The target is 2-C-methyl-D-erythritol 4-phosphate cytidylyltransferase from Nocardia farcinica.

Target sequence: MNDADNDGSVVALVPAAGRGVRLGEKSPKAFVPVGGTPMVRLAVDGLLAAGVVDRIIVMVPAEWVESAVALLPPSEVVRVVVGGAERTDSVRAGLAAAPDAGYFLVHDAARALTPPALIGRIVGELRAGRRAVVPALPVVDTVKSVDAAGVVTGTPDRAALRAVQTPQGFTADLLRAAYAADVPATDDAGLVERLGEPVHTVAGDPLAFKITTPLDLRLAETLLDRRAAL

Starting minibinder sequence: DEEEEERFREFEREALRYEDKLKKKKIDPGEYIQRIMHLAKKYARGNDDLAIEMFKYMLDRLYKR

Predicted structure:
Amino acid sequence: MNDADNDGSVVALVPAAGRGVRLGEKSPKAFVPVGGTPMVRLAVDGLLAAGVVDRIIVMVPAEWVESAVALLPPSEVVRVVVGGAERTDSVRAGLAAAPDAGYFLVHDAARALTPPALIGRIVGELRAGRRAVVPALPVVDTVKSVDAAGVVTGTPDRAALRAVQTPQGFTADLLRAAYAADVPATDDAGLVERLGEPVHTVAGDPLAFKITTPLDLRLAETLLDRRAAL
Amino acid sequence: DEEEEERFREFEREALRYEDKLKKKKIDPGEYIQRIMHLAKKYARGNDDLAIEMFKYMLDRLYKR
């Protein structure tokens, strides 16, 4: 048995076809600027800066392909493809565009400030043999479980809960199997959990928060202004 | 107004406890920023301008040190 060069490529999938309804835009929310730079560009810049991602596939609405190409780094490793109506359709398009990938990262474009170090932690765990890895933060608020009528049924132990982020990392065979089942879940790790495979966590980063509201956008701009002033 | 000033004081009281933890190295700057962002949203109660004012106030203290 030889010590193969062992690594299949790391391919990041960035679904960016979602509309920015909560941000008041006709355009996909991924193209809303943060401090003058589109969110998707910031997210792609972060993936590139991590130094551990071999290819990046950005999924956008068909009418936005040329705009996305113009706004993203002119790099041989960055490719734009047409996404679908739903996030899962976009991820399927990305999977199809990289049939030879060894690993996938699935990353929200709206997590525009995601630090390269977080991305490095995910890839590091995948290359060390984990099949599914997600970044996660402690839960800061008390969380209640409720029934269909909205009545509190319990208080989960907060120490045993985590708020997950992206990029979420997987071996390619596992993510493809998870998407073949065509079962709904709230995140890609949820699809993998349905296959009965363990999903491991690494430390997340608060800077990887998802920008979804005008307040989030202003918070993100405030952070960028202050960090740039250092 | 008086309600906003009281909410800001409540925010500040709790935020300064996290600032103290940061100074004592019991939390790192990333966790500090997470906590301050959370508190700003909590105490502003939907007033986005107030939330940003709260957040800027504590970030200015962080980056001036």
């Amino acid at each position: 048995m030889n010590d193969a060069d062992n690594d299949g490529s790391v391919v990041a999938l960035v679904p960016a076809a979602g509309r920015g309804v909560r941000l008041g835009e006709k355009s996909p929310k991924a193209f809303v600027p943060v401090g003058g730079t589109p969110m998707v560009r910031l997210a792609v810049d972060g993936l590139l800066a991590a130094g551990v991602v071999d290819r990046i596939i950005v999924m956008v609405p068909a009418e936005w392909v040329e705009s996305a190409v113009a706004l993203l780094p002119p790099s041989e490793v960055v490719r734009v493809v047409v996404g679908g109506a739903e996030r899962t359709d976009s991820v399927r398009a990305g999977l199809a565009a990289a049939p030879d990938a060894g690993y996938f990262l699935v990353h929200d474009a709206a997590r525009a400030l995601t630090p390269p170090a977080l991305i490095g932690r995910i890839v590091g765990e995948l290359r060390a043999g984990r099949r599914a890895v997600v970044p996660a933060l402690p839960v800061v608020d008390t969380v209640k479980s409720v029934d269909a009528a909205g009545v509190v049924t319990g208080t989960p132990d907060r120490a045993a809960l985590r708020a997950v982020q992206t990029p979420q990392g997987f071996t390619a065979d596992l993510l493809r199997a998870a998407y073949a089942a065509d079962v709904p879940a709230t995140d890609d790790a949820g699809l993998v959990e349905r296959l009965g495979e363990p999903v491991h966590t690494v430390a997340g980063d608060p800077l990887a928060f998802k920008i979804t509201t005008p307040l989030d956008l202003r918070l993100a701009e405030t952070l960028l202004d202050r960090r740039a002033a250092l | 107004d008086e309600e906003e000033e009281e909410r800001f004081r409540e925010f500040e009281r709790e935020a300064l406890r996290y600032e103290d933890k940061l100074k004592k190295k019991k939390i790192d700057p990333g966790e500090y920023i997470q906590r301050i962002m959370h508190l700003a949203k909590k105490y502003a109660r939907g007033n986005d301008d107030l939330a940003i004012e709260m957040f800027k106030y504590m970030l200015d203290r962080l980056y001036k040190r």

All structures and binding outcomes here are computational predictions, and none was measured in an assay.

Q: What does H38Y/I52M/L59R do to the starting design?

A: The variant is predicted to bind far worse. Originally, binder H38 rests on target V140 and hydrogen-bonds to D141, I52 lies against target L215, R218 and L219, and L59 meets target T222, L223 and R226. The variant cannot be placed reliably, so its contacts are unknown. Arginine at 59 may be a poor neighbour for the target's positive R226, but no single substitution can be blamed.

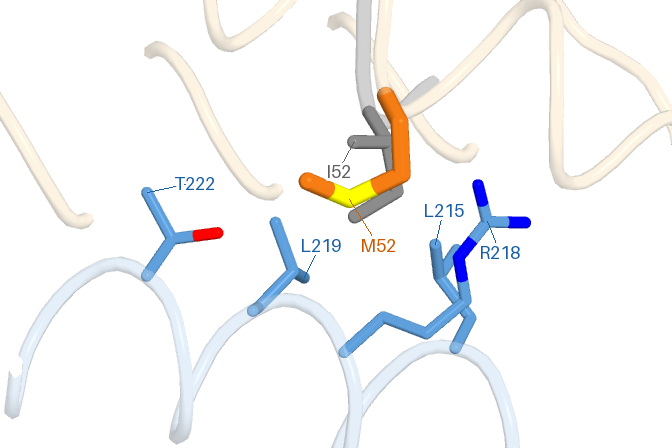
Binder I52M with target L215, R218, L219 and T222, showing the old side chain in gray, the new in orange and target residues in blue. Only one of the repeated predictions is pictured each time, with dashes for its possible hydrogen bonds; the description keeps to bonds found in a majority of the models.

Q: How does I33F/H38K/I52N compare with the starting design?

A: Predicted binding is again far worse, with no dependable model of the complex. Binder I33 originally touches target L223, where phenylalanine would need more room. Asparagine at 52 would bring a polar amide to the target's nonpolar L215 and L219. Either could be costly, as could replacing the histidine that bonds to target D141.

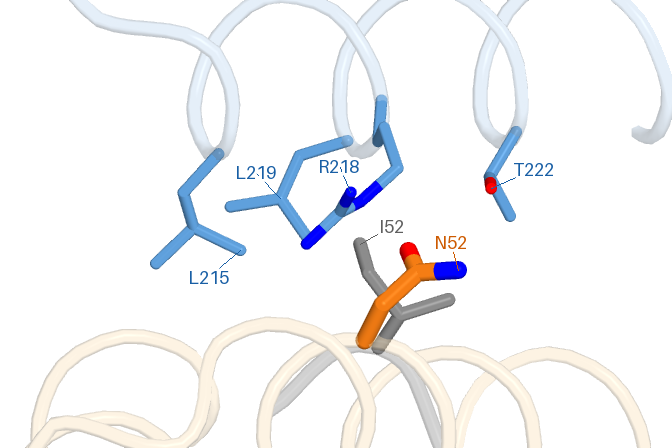
Binder I52N with target L215, R218, L219 and T222.

Q: What happens with Q34I/I52Y?

A: It is predicted to bind far worse than the start. Binder I34 touches target P206, as glutamine did. Y52 keeps target R218 but loses L215 and L219, suggesting that its ring fits poorly beside these leucines. Binder D48 also parts from target L215, while binder K56 leaves target T222 and sits near the like charge of R226.

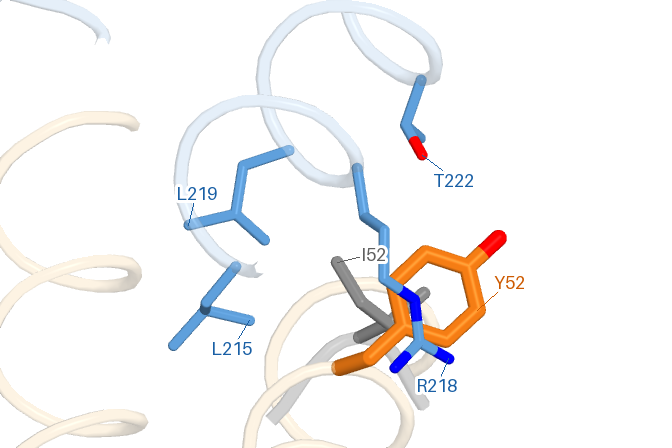
Binder I52Y with target L215, R218, L219 and T222.

Q: How does G30M/K56W fare?

A: This pair is predicted to bind far worse than the start. Binder G30 originally grazes target P206, and K56 leans on target T222. Both substitutions add bulk that these sites may not accommodate, though the variant's placement is too uncertain to show a clash.

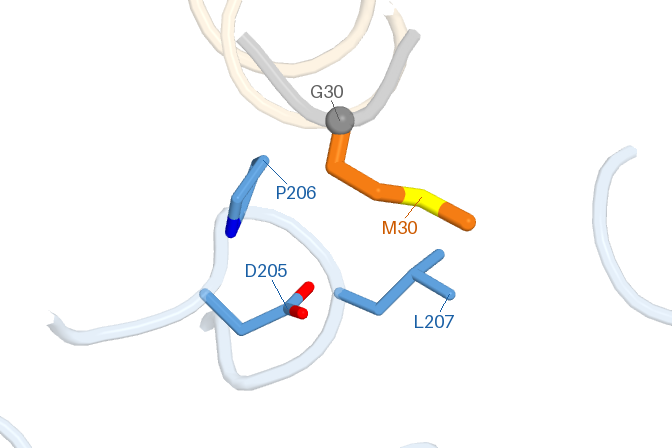
Binder G30M with target D205, P206 and L207.

Q: What is the effect of K41N/K56S?

A: Predicted binding is far worse, so the start remains the running best. Binder N41 still touches target L215, but the short, neutral side chain loses lysine's salt bridge to D216. Binder M37 also loses target F209 and L219. New contacts, including a hydrogen bond from S56 to target R226, apparently cannot offset the lost charge pairing and hydrophobic packing.

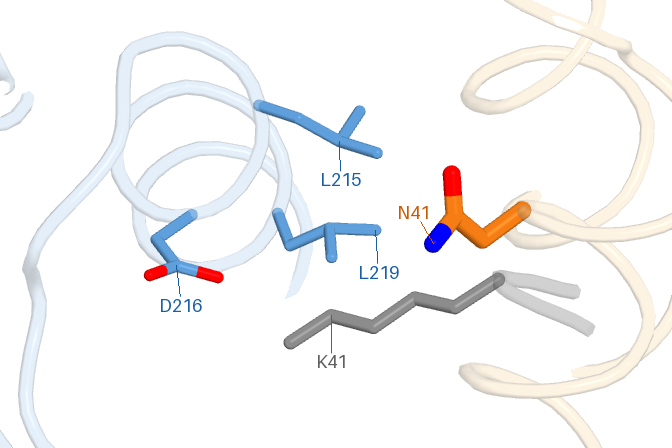
Binder K41N with target L215, D216 and L219.

Q: What comes of I52V/Y63I?

A: The variant is predicted to bind better and becomes the running best. Binder V52 retains only target R218, while I63 keeps target R226 and meets A229 in place of L230. Binder L62 now covers target L230, and binder K41 reaches target L219. Smaller branched side chains may let their neighbours settle closer. Valine gives up the same leucine contacts as tyrosine did, so that loss alone does not explain either outcome.

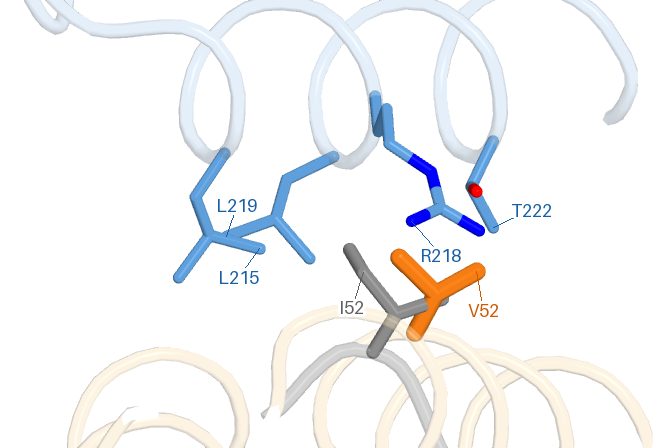
Binder I52V with target L215, R218, L219 and T222.

Q: With V52 and I63 in place, what does P29F/H38R/K56A do?

A: It is predicted to bind better, and all three substitutions carry forward. Binder P29 had no lasting contact, whereas F29 lays its ring against the target's hydrophobic L207 and L230. Binder H38 had come to only brush target D141; the longer, positive R38 forms a salt bridge with it and rests on V140. Binder A56, like the lysine before it, hardly engages the target. The gain plausibly comes from positions 29 and 38, though neither is tested alone.

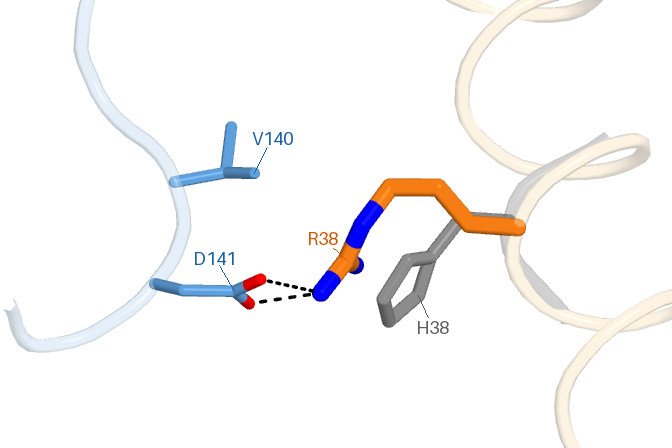
Binder H38R with target V140 and D141.

Q: How does R38W/A56H/I63F compare with the running best?

A: It is predicted to bind far worse. Binder W38 cannot form the salt bridge to target D141 and also loses V140. H56 gains a hydrogen bond to target T222, and F63 keeps target R226 and L230 but loses A229. Binder F29 and L62 both come off target L230, and binder L59 leaves target L223, so the added rings may disturb the surrounding fit.

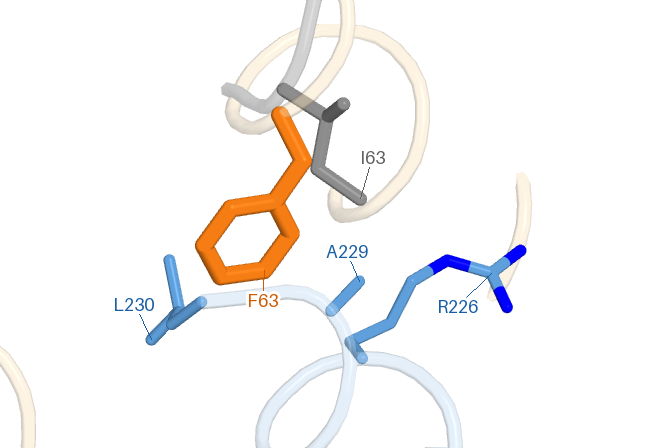
Binder I63F with target R226, A229 and L230.

Q: What does M37W/F55I change?

A: Predicted binding is about the same, and the running best stands. Binder W37 keeps target L219 and trades F209 for L215. Binder F55 lay against target L219, T222 and L223, while the smaller I55 only skims the first two. The salt bridge from binder K41 to target D216 also disappears. Added bulk at 37 may compensate for lost bulk at 55.

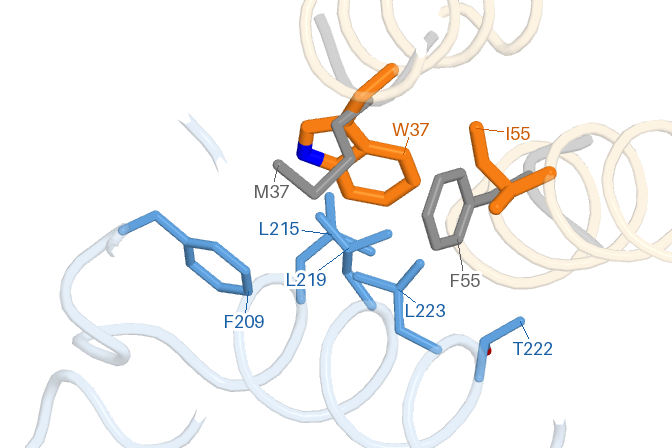
Binder M37W/F55I with target F209, L215, L219, T222 and L223.

Q: Where does E31M/I33L leave the design?

A: It is predicted to bind worse. Binder L33 touches target P206 instead of L207 and L223, and M31 reaches target P138, whereas E31 only grazed P206. Binder Q34 moves to target L137 and V140, and binder F29 loses target L207 and L230. The binder's second helix appears to shift away from that leucine patch, with too little gained in exchange.

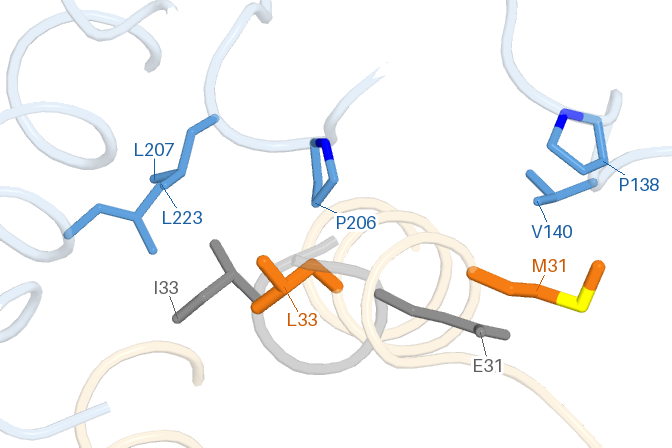
Binder E31M/I33L with target P138, V140, P206, L207 and L223.

Q: What follows from E10L/E12K?

A: Predicted binding is essentially unchanged, and the pair is not kept. Both positions lie in the binder's first helix and make no sustained target contact before or after. Binder R38 loses its packing against target V140, with little apparent cost.

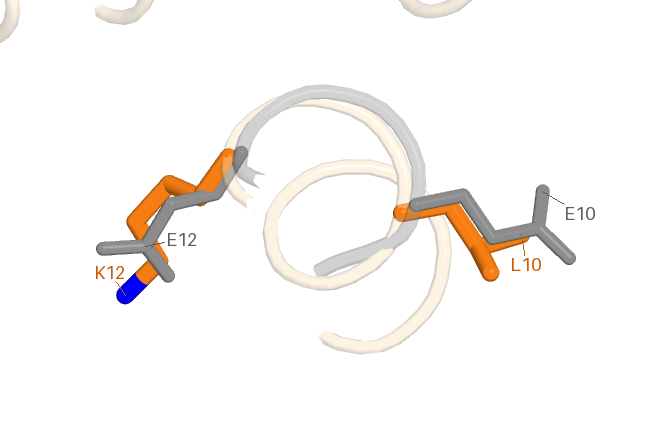
Binder E10L/E12K, with no target residue near enough to draw.

Q: How does K41Y/I63Y perform?

A: The variant is predicted to bind worse. Binder Y41 touches target L215 and L219 but replaces the salt bridge to D216 with a hydrogen bond. Y63 exchanges target A229 for R227, while binder F29 and L62 lose target L230. Those two losses also accompanied F63, suggesting that a ring here crowds its neighbours away.

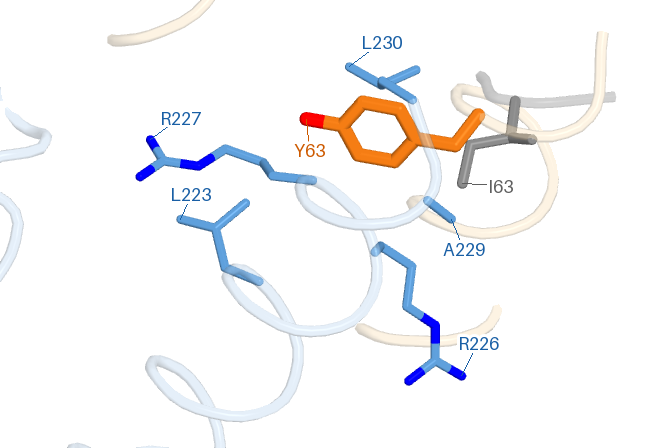
Binder I63Y with target L223, R226, R227, A229 and L230.

Q: What is the result of G30Y/R38V/D60W?

A: It is predicted to bind far worse, and no trustworthy bound arrangement emerges. The substitutions remove the charges that pair binder R38 with target D141 and binder D60 with target R226. They also put a large ring where binder G30 skimmed target D205, P206 and L207. Lost salt bridges and crowding are both plausible causes.

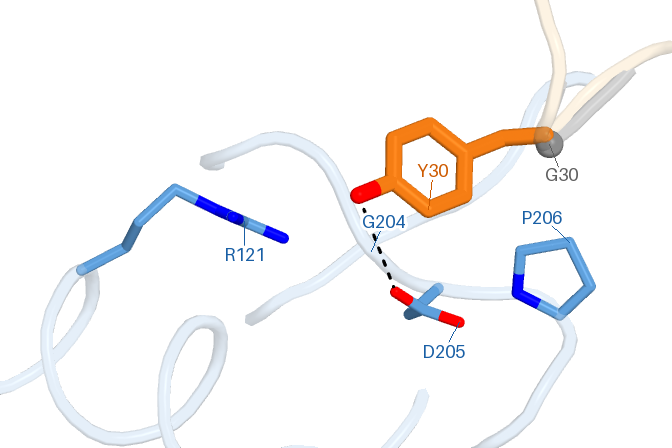
Binder G30Y, with the old binder overlaid on the new pose, beside target R121, G204, D205 and P206.

Q: How does the running best respond to E4K/A51T?

A: The variant is predicted to bind slightly better, and both substitutions are kept. Binder position 4, in the first helix, has no stable target contact with either residue. T51, in the third helix, touches target L215 as alanine did, while binder K41 loses its salt bridge to target D216. These contacts do not explain the small gain.

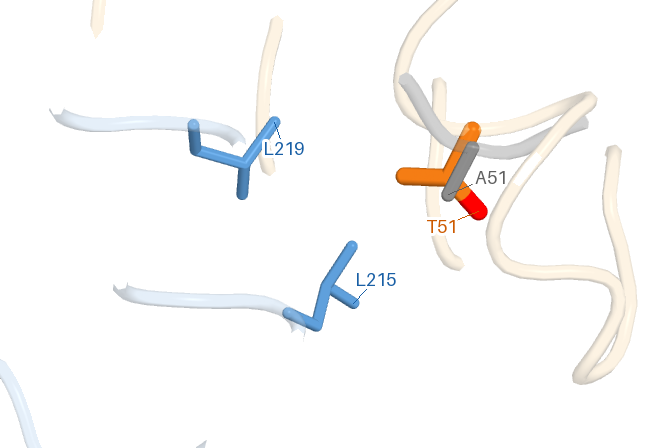
Binder A51T with target L215 and L219.

Q: What does D48Y/A56S do?

A: It is predicted to bind worse and is not carried forward. Binder D48 touched target L215; Y48 adds target P214 and R218 and hydrogen-bonds to the P214 backbone. S56, like alanine, only brushes target T222 and R226. The added contacts leave the decline unexplained, although removing a negative charge near target R218 might contribute.

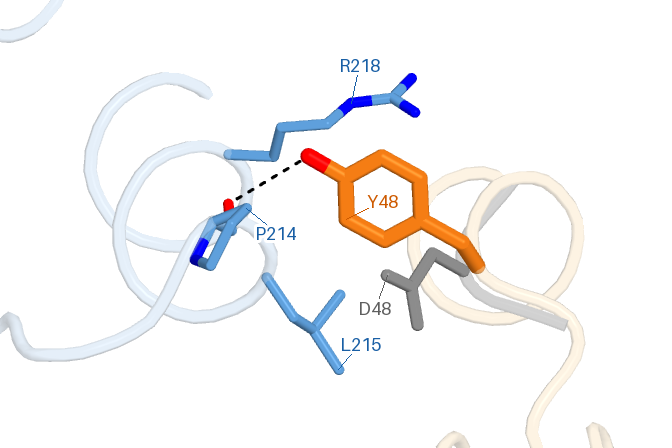
Binder D48Y with target P214, L215 and R218.

The best design overall carries E4K/P29F/H38R/A51T/I52V/K56A/Y63I. It is predicted to bind far better than the start, with a confidently modelled interface.

Final sequence: DEEKEERFREFEREALRYEDKLKKKKIDFGEYIQRIMRLAKKYARGNDDLTVEMFAYMLDRLIKR

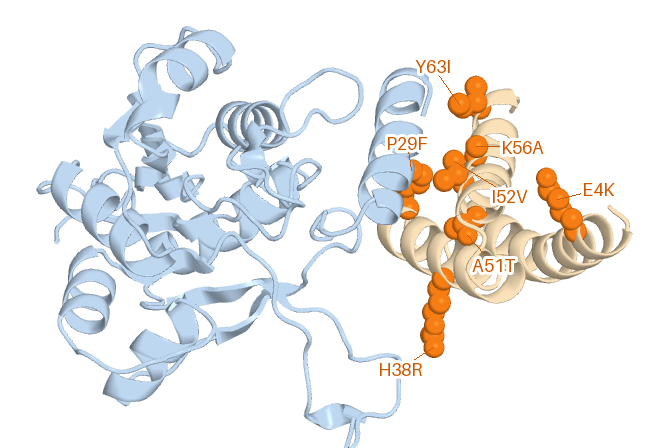
The whole final complex, with the target pale blue, the binder pale orange and side chains that differ from the start as orange spheres.

Against this target, the predictions favor a hydrophobic face on the binder's second and third helices. Binder F29 spans target L207, L223 and L230, with binder I33 also on L207. Binder M37, F55 and L59 together cover target F209, L219, T222 and L223, and binder L62 and I63 meet target L230. Compact, branched, nonpolar side chains are favored at binder positions 52 and 63. Around this face, the predictions favor complementary charges: binder R38 with target D141, binder D49 with target R218, and binder D60 with target R226. Binder K41, D48 and T51 surround target L215, though the salt bridge to target D216 appears dispensable.

The predictions disfavor bulk at binder position 30, rings at 52 or 63, a polar amide at 52, and neutral replacements at 38 or 41. Because every variant combines substitutions, these preferences are inferences. A new contact is best judged together with what its neighbours lose.